Scientist: The target is a GCN5-related N-acetyltransferase from Flavobacteriaceae, and the binder is an 86-residue minibinder.

Target sequence: MEFLISTDKDKLDIPKIHEEVASTYWGKGRSMEQTLMTIEKSVCFGMYAENGEQIAYTRIMTDGLVFAYIMDVVVFDPYKGKGLGKKLIKHILDRPDVSKVNTVALKTKDAHSFYETLGFKRIGDSEMWMSIDRVKYD

Starting binder: MSKKEKIRKKYERILKNQKKLFKEAKGSGLERKLIVRYLRQLIEKNVRDPESYEELMEVLKNFNSLSYDEAYKLLKKGFEADLRAR

Folding the sequences together gives this model.
Amino acid sequence: MEFLISTDKDKLDIPKIHEEVASTYWGKGRSMEQTLMTIEKSVCFGMYAENGEQIAYTRIMTDGLVFAYIMDVVVFDPYKGKGLGKKLIKHILDRPDVSKVNTVALKTKDAHSFYETLGFKRIGDSEMWMSIDRVKYD
Amino acid sequence: MSKKEKIRKKYERILKNQKKLFKEAKGSGLERKLIVRYLRQLIEKNVRDPESYEELMEVLKNFNSLSYDEAYKLLKKGFEADLRAR
């Protein structure tokens, strides 16, 4: 399947992104205002089929040097199960402005083995990480 | 459910969501440019009557000079006109 990945916010299908993210366990209850604010504050990646239809989405926050945080990774329903999520994340990790970043992190409830294939490690026993988590997921 | 009743319910949901968005956007610092882009996409996906489409696009062209309350009234009027035309 041929696709294009772009950070051009003008190409984003905002209603579809909101619908898809709001259907996830982490995005449940997110308002359209909140969706727009997350888009405003992030570098947003859209994946597009040849016909221009958006088929996947993710966003990152980064200084390009020390830290990058990946959020809202969603492959849209008709396109799940085709390895597109891996291709999207690999594209991001291979970008010159991300490949040099000291730490690239994300949180996931149930996709640990998927991200491990991309080089991520669980940080549950890390002596270096500190966090305050105000949201819990079952 | 008929096609027209499905469209009516969809427009009711769109308008409710727009009202909520504008209420939350007041004082939030959210850029109006992103709101306009979202609204343009909704109009492009849903509106079929050419006069209603042109009216709605004119609202977006002037969006930055309108209060959220004024914008909502004009958007609601345009979507309702499109529904009546279908």

What site does the binder cover?

Colleague: A mostly helical patch comprising target K9, D10, L12 to P15, and much of S31 to E40. It mixes hydrophobic side chains, such as I14, M32, L36 and I39, with the acids D10, D13, E33 and E40. The binder faces it with helix 1, helix 2 and the loop between them. All the structures and binding effects we discuss are computed, not measured.

Scientist: Each design is compared with its parent, the best so far. What does L30F/E31G do to the starting binder?

Colleague: It is expected to hurt badly. In the parent's loop, L30 rests against target E33, L36 and M37, while E31 hydrogen-bonds through its backbone to target E40. The mutant has no reliable bound pose. The ring may fit poorly, or glycine may loosen the loop, but this design cannot separate the two.

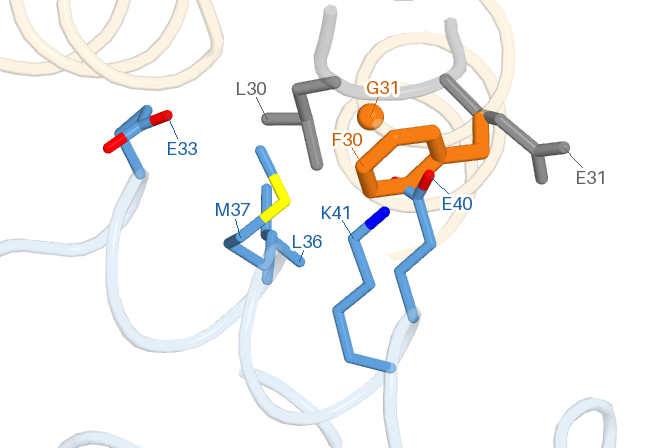
L30F/E31G overlaid on the parent's pose, with old side chains in gray, new ones in orange, and target E33, L36, M37, E40 and K41 in blue. Only one of the repeated predictions is pictured each time, with dashes for its possible hydrogen bonds; only those that persist from model to model count as bonds in the text.

Scientist: And E31A alone?

Colleague: That is also expected to hurt greatly. Alanine removes a negative charge near target E40 and could in principle keep the backbone hydrogen bond, yet the binder can no longer be placed with confidence. Perhaps this loop position needs a polar side chain.

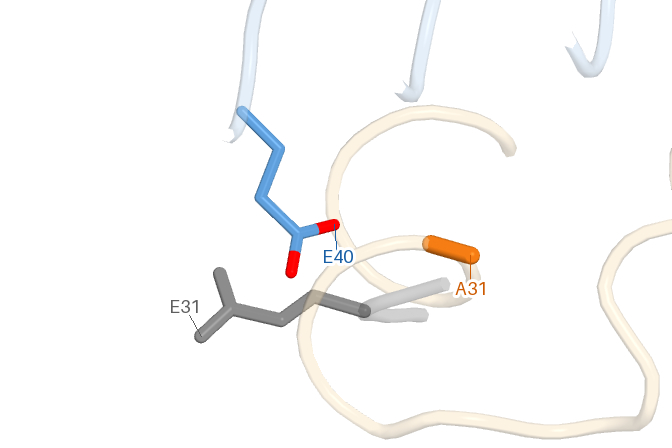
E31A overlaid on the parent's pose beside target E40.

Scientist: What about R37K in helix 2?

Colleague: Predicted binding is about unchanged, so arginine stays. Binder R37 lies against target D10 and I14 and forms a salt bridge with D10. Lysine touches the same residues but hydrogen-bonds to the D10 backbone, apparently an even trade.

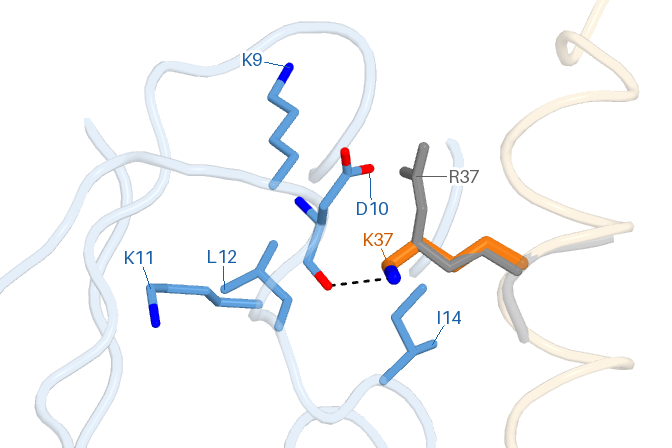
R37K with target K9, D10, K11, L12 and I14.

Scientist: How does L34R fare?

Colleague: It is expected to hurt severely. Binder L34, on helix 2, nestles against target L36, I39 and E40, and with arginine no convincing complex emerges. Although E40 offers an opposite charge, burying a charged group beside the hydrophobic residues probably costs too much.

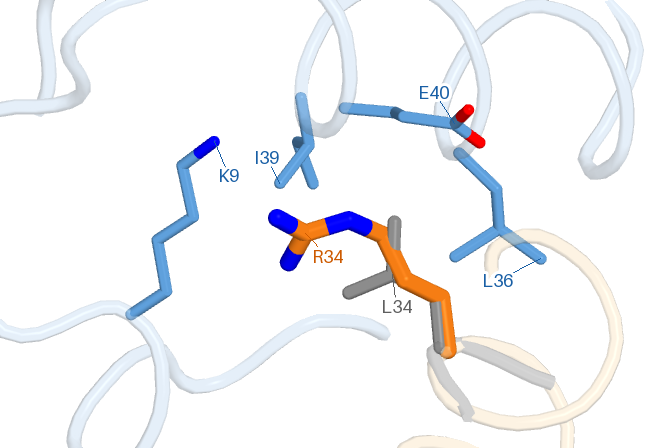
L34R overlaid on the parent's pose near target K9, L36, I39 and E40.

Scientist: What happens with Y11N in helix 1?

Colleague: This mutation is expected to help, and the design becomes the parent. Neither tyrosine nor asparagine makes steady contact with the target, so the contacts don't explain the gain.

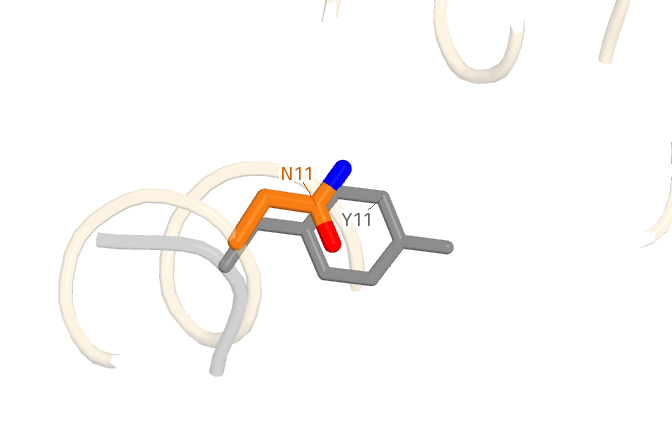
Y11N on the binder, with no target residue near enough to draw.

Scientist: And S28M?

Colleague: Methionine there is expected to hurt a great deal. Binder S28, at the end of helix 1, hydrogen-bonds to target E33, and the mutant lacks a dependable pose. Methionine has no hydroxyl for that bond and may also be too bulky.

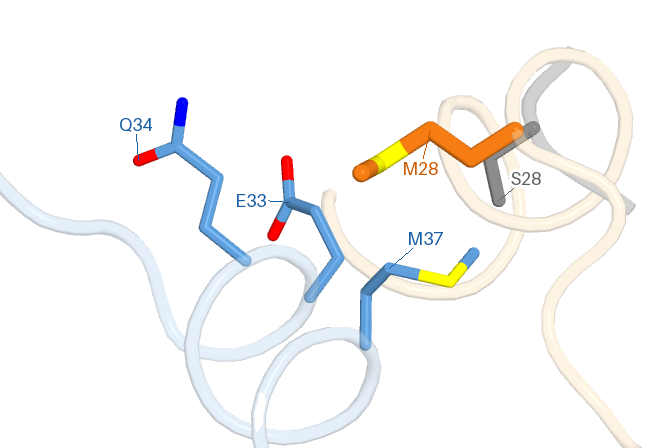
S28M with target E33, Q34 and M37.

Scientist: What about S28G at the same position?

Colleague: It is expected to hurt, though less. Glycine loses the hydrogen bond to target E33 and only grazes target M37. Together, the two mutations suggest that serine suits this spot by being both small and able to donate a hydrogen bond.

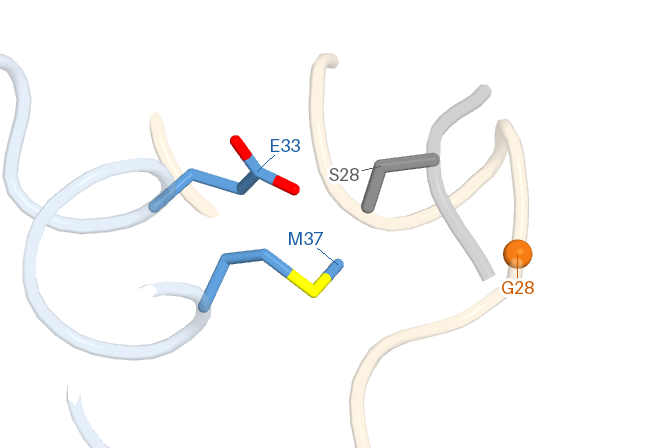
S28G with target E33 and M37.

Scientist: How does Q41N compare with the parent?

Colleague: It is expected to hurt sharply. Binder Q41 reaches from helix 2 to hydrogen-bond with the backbone of target L12 and I14, and leans on P15. With asparagine, the binder's placement becomes uncertain. The amide remains, but on a side chain one carbon shorter it probably cannot reach.

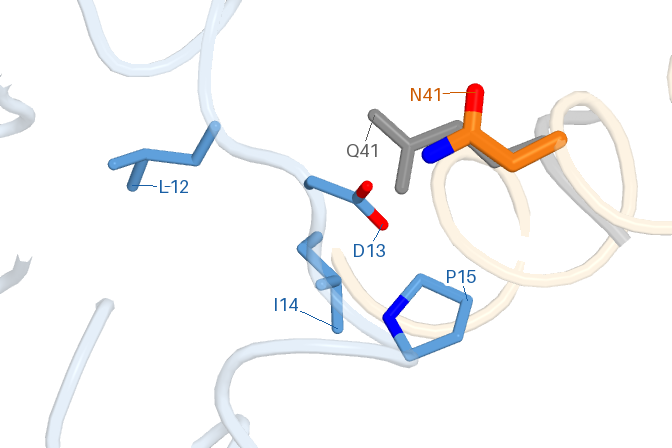
Q41N overlaid on the parent's pose near target L12, D13, I14 and P15.

Scientist: What does A25D do?

Colleague: That is expected to hurt heavily. Binder A25, on helix 1, just brushes target E33, and the aspartate version has no trustworthy pose. A likely reason is that it pushes a larger, negative side chain toward a target acid.

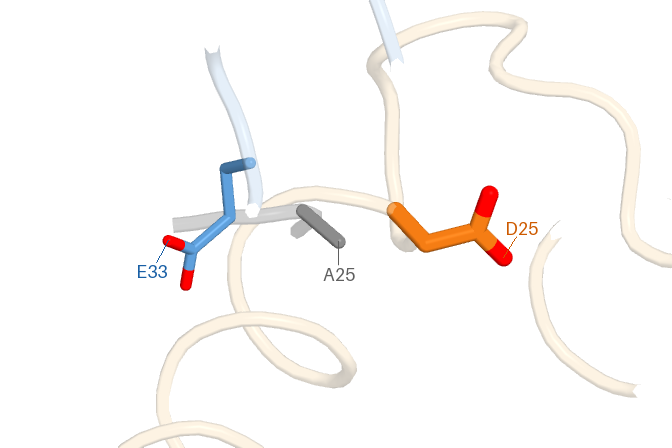
A25D beside target E33.

Scientist: And L30G/L34P together?

Colleague: The pair is expected to hurt badly. The parent's leucines both touch target L36 and between them cover E33, M37, I39 and E40. Without them, no clear binding mode is predicted. Glycine removes a packing side chain and proline can distort helix 2, so either could be responsible.

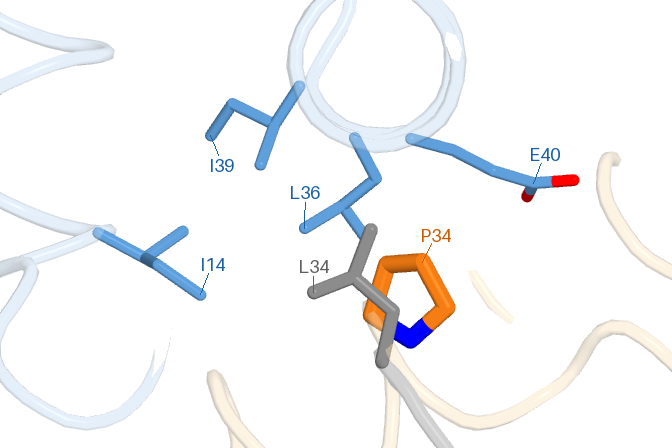
L34P overlaid on the parent's pose near target I14, L36, I39 and E40.

Scientist: What about L21K/I35H?

Colleague: This combination is expected to hurt greatly too. Binder L21, on helix 1, sits against target M32, E33 and L36, while binder I35, on helix 2, skims L36. The mutant cannot be positioned reliably. Polar groups around target L36 may be unwelcome, though neither mutation is isolated here.

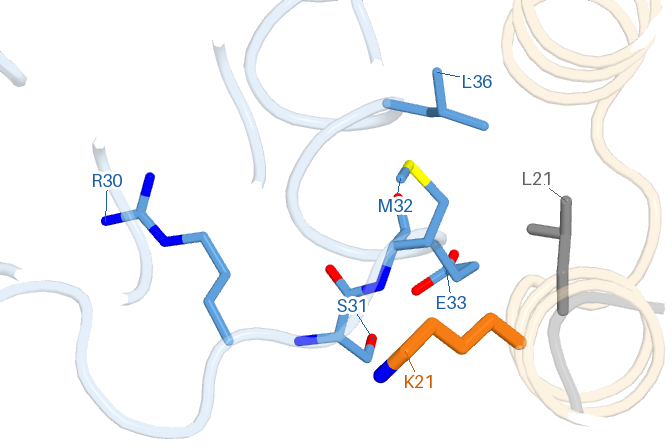
L21K overlaid on the parent's pose near target R30, S31, M32, E33 and L36.

Scientist: How does E24L/L34F come out?

Colleague: It is expected to hurt. On helix 1, leucine in place of E24 keeps contact with target E33 and removes a like charge beside it, but gives up a hydrogen bond to target S31. Binder F34 keeps target L36, I39 and E40 and also reaches K9. The lost bond or the rigid ring may outweigh those apparent gains.

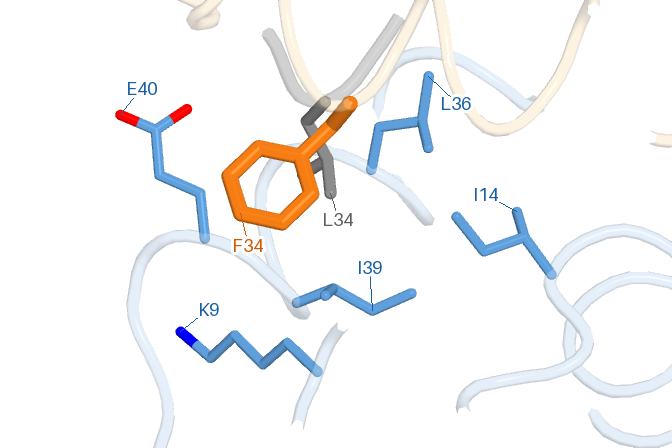
L34F with target K9, I14, L36, I39 and E40.

Scientist: And L34M by itself?

Colleague: Methionine is expected to help, so it joins Y11N in the parent. It touches target L36, I39 and E40 just as leucine does, while binder R37 loses some packing against target D10. With no new partners to explain the gain, my inference is that a long, flexible, unbranched side chain fits this surface better.

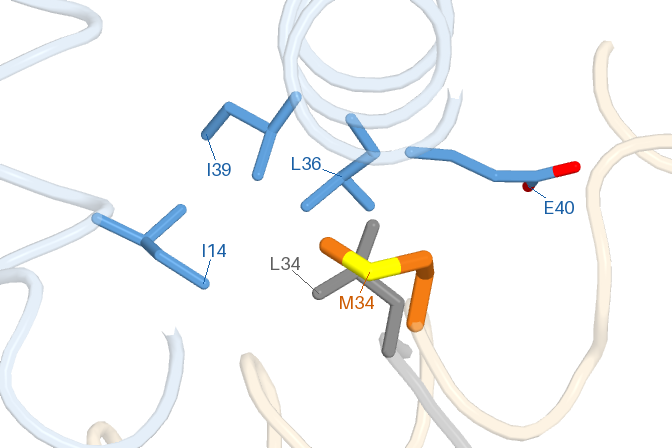
L34M with target I14, L36, I39 and E40.

Scientist: From that parent, what does M34V do?

Colleague: It is expected to hurt severely. Valine still meets target L36 and E40 but loses I39. That suggests reach matters here, and valine's branching close to the backbone is also less suited to a helix.

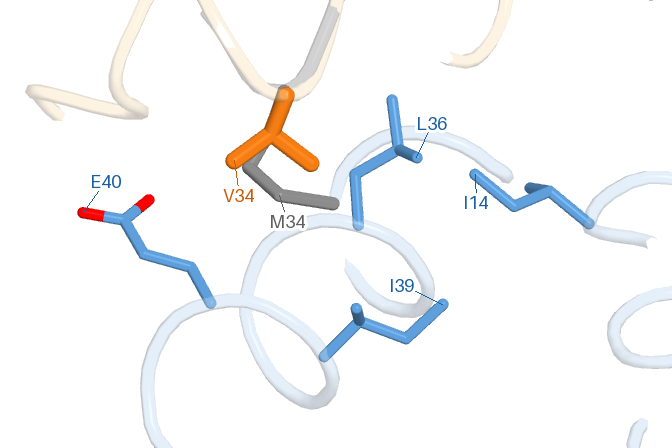
M34V with target I14, L36, I39 and E40.

Scientist: What about L30Y in the loop?

Colleague: Tyrosine is expected to hurt a great deal. Where leucine fits against target E33, L36 and M37, the mutant yields no credible pose. Like L30F/E31G, this is consistent with a spot that accommodates an aromatic ring poorly, and here no second mutation clouds the result.

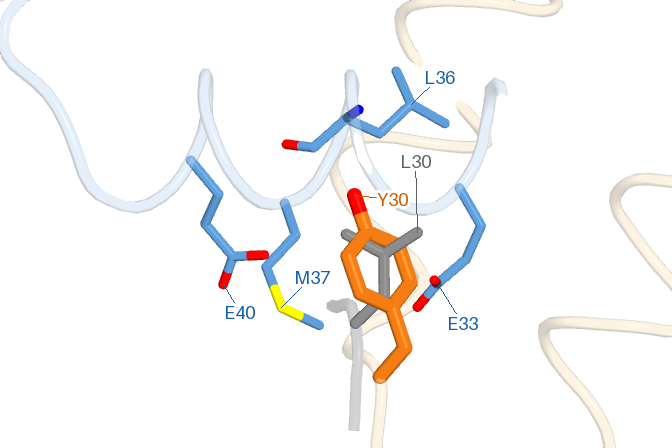
L30Y overlaid on the parent's pose near target E33, L36, M37 and E40.

Scientist: And Q41M?

Colleague: That is expected to hurt. Methionine lies against target P15 but cannot make glutamine's hydrogen bonds to the backbone of target L12 and I14. Asparagine offers the amide without the length, and methionine the length without the amide, so the position seems to need both.

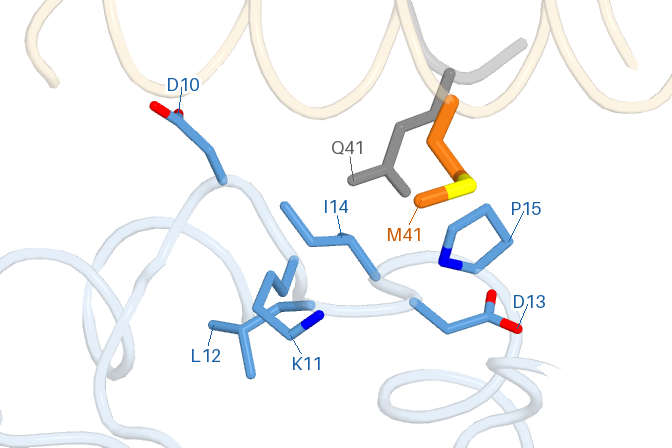
Q41M with target D10, K11, L12, D13, I14 and P15.

Scientist: How does E31S/L42V fare?

Colleague: The pair is expected to help, and both mutations pass into the parent. Binder S31 keeps the backbone hydrogen bond to target E40, adds a side-chain one, and removes the like charge. Position 42, on helix 2, has no steady target contact as leucine or valine. Serine offers the more visible explanation, especially as alanine lacks its hydroxyl, but the credit belongs to the pair.

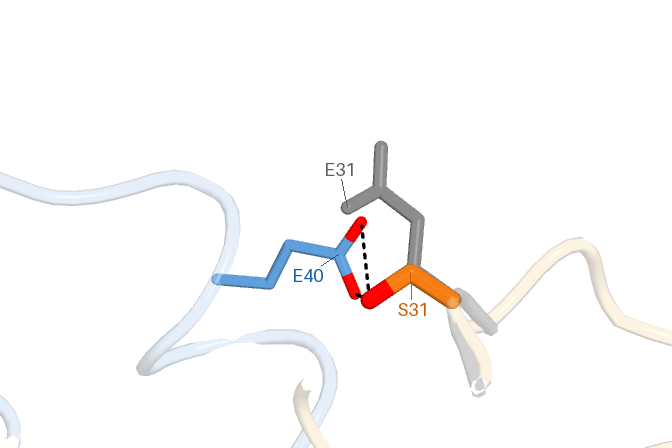
E31S beside target E40.

Scientist: What does R37M do?

Colleague: It is expected to make little difference, and the parent is kept. Binder R37 now touches target K9 and I14 and has its salt bridge to D10, whereas methionine retains only I14. The salt bridge therefore seems dispensable, perhaps because water competes for those charges.

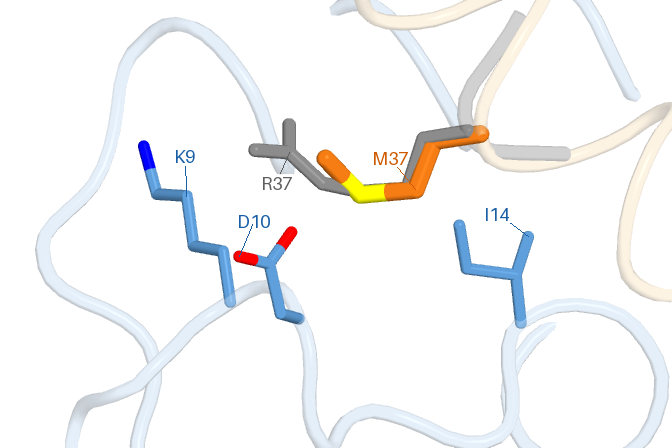
R37M with target K9, D10 and I14.

Scientist: And L21A?

Colleague: Alanine is expected to hurt badly. In this parent, L21 contacts target E33 and L36, and the shorter side chain reaches only E33. Losing hydrophobic contact with L36 is the likely cost.

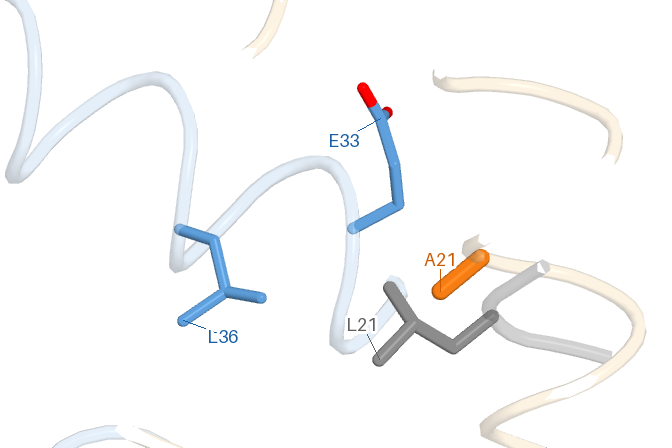
L21A with target E33 and L36.

Scientist: Which design is best overall?

Colleague: The one carrying Y11N/E31S/L34M/L42V. It is predicted to bind far better than the start, and its interface is modelled with confidence.

Final binder: MSKKEKIRKKNERILKNQKKLFKEAKGSGLSRKMIVRYLRQVIEKNVRDPESYEELMEVLKNFNSLSYDEAYKLLKKGFEADLRAR

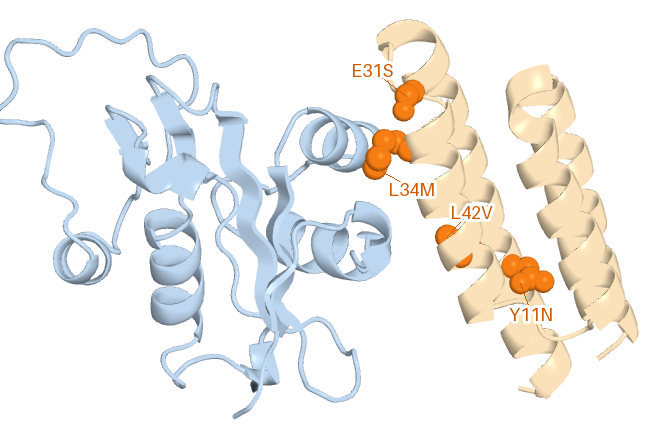
The whole final complex, with the target in pale blue, the binder in pale orange, and side chains that differ from the start as orange spheres.

Scientist: So what does this target want from a binder?

Colleague: The predictions favor aliphatic side chains around target L36: leucine at binder positions 21 and 30, and methionine at 34, long enough to reach target I39. Around these they favor well-placed hydrogen bonds, from binder S28 to target E33, from binder Q41 to the backbone of target L12 and I14, and probably from binder S31 to target E40.

Binder position 37 is tolerant, accepting arginine, lysine or methionine. Binder Y38 covers target I14, P15, M32 and L36, binder K45 pairs with target D13, and binder E24 bonds to target S31, but no design isolates their contributions.

On the binder, the predictions argue against alanine at 21 or 31, aspartate at 25, losing the hydroxyl at 28, an aromatic ring at 30, arginine or valine at 34, and a shorter or nonpolar side chain at 41.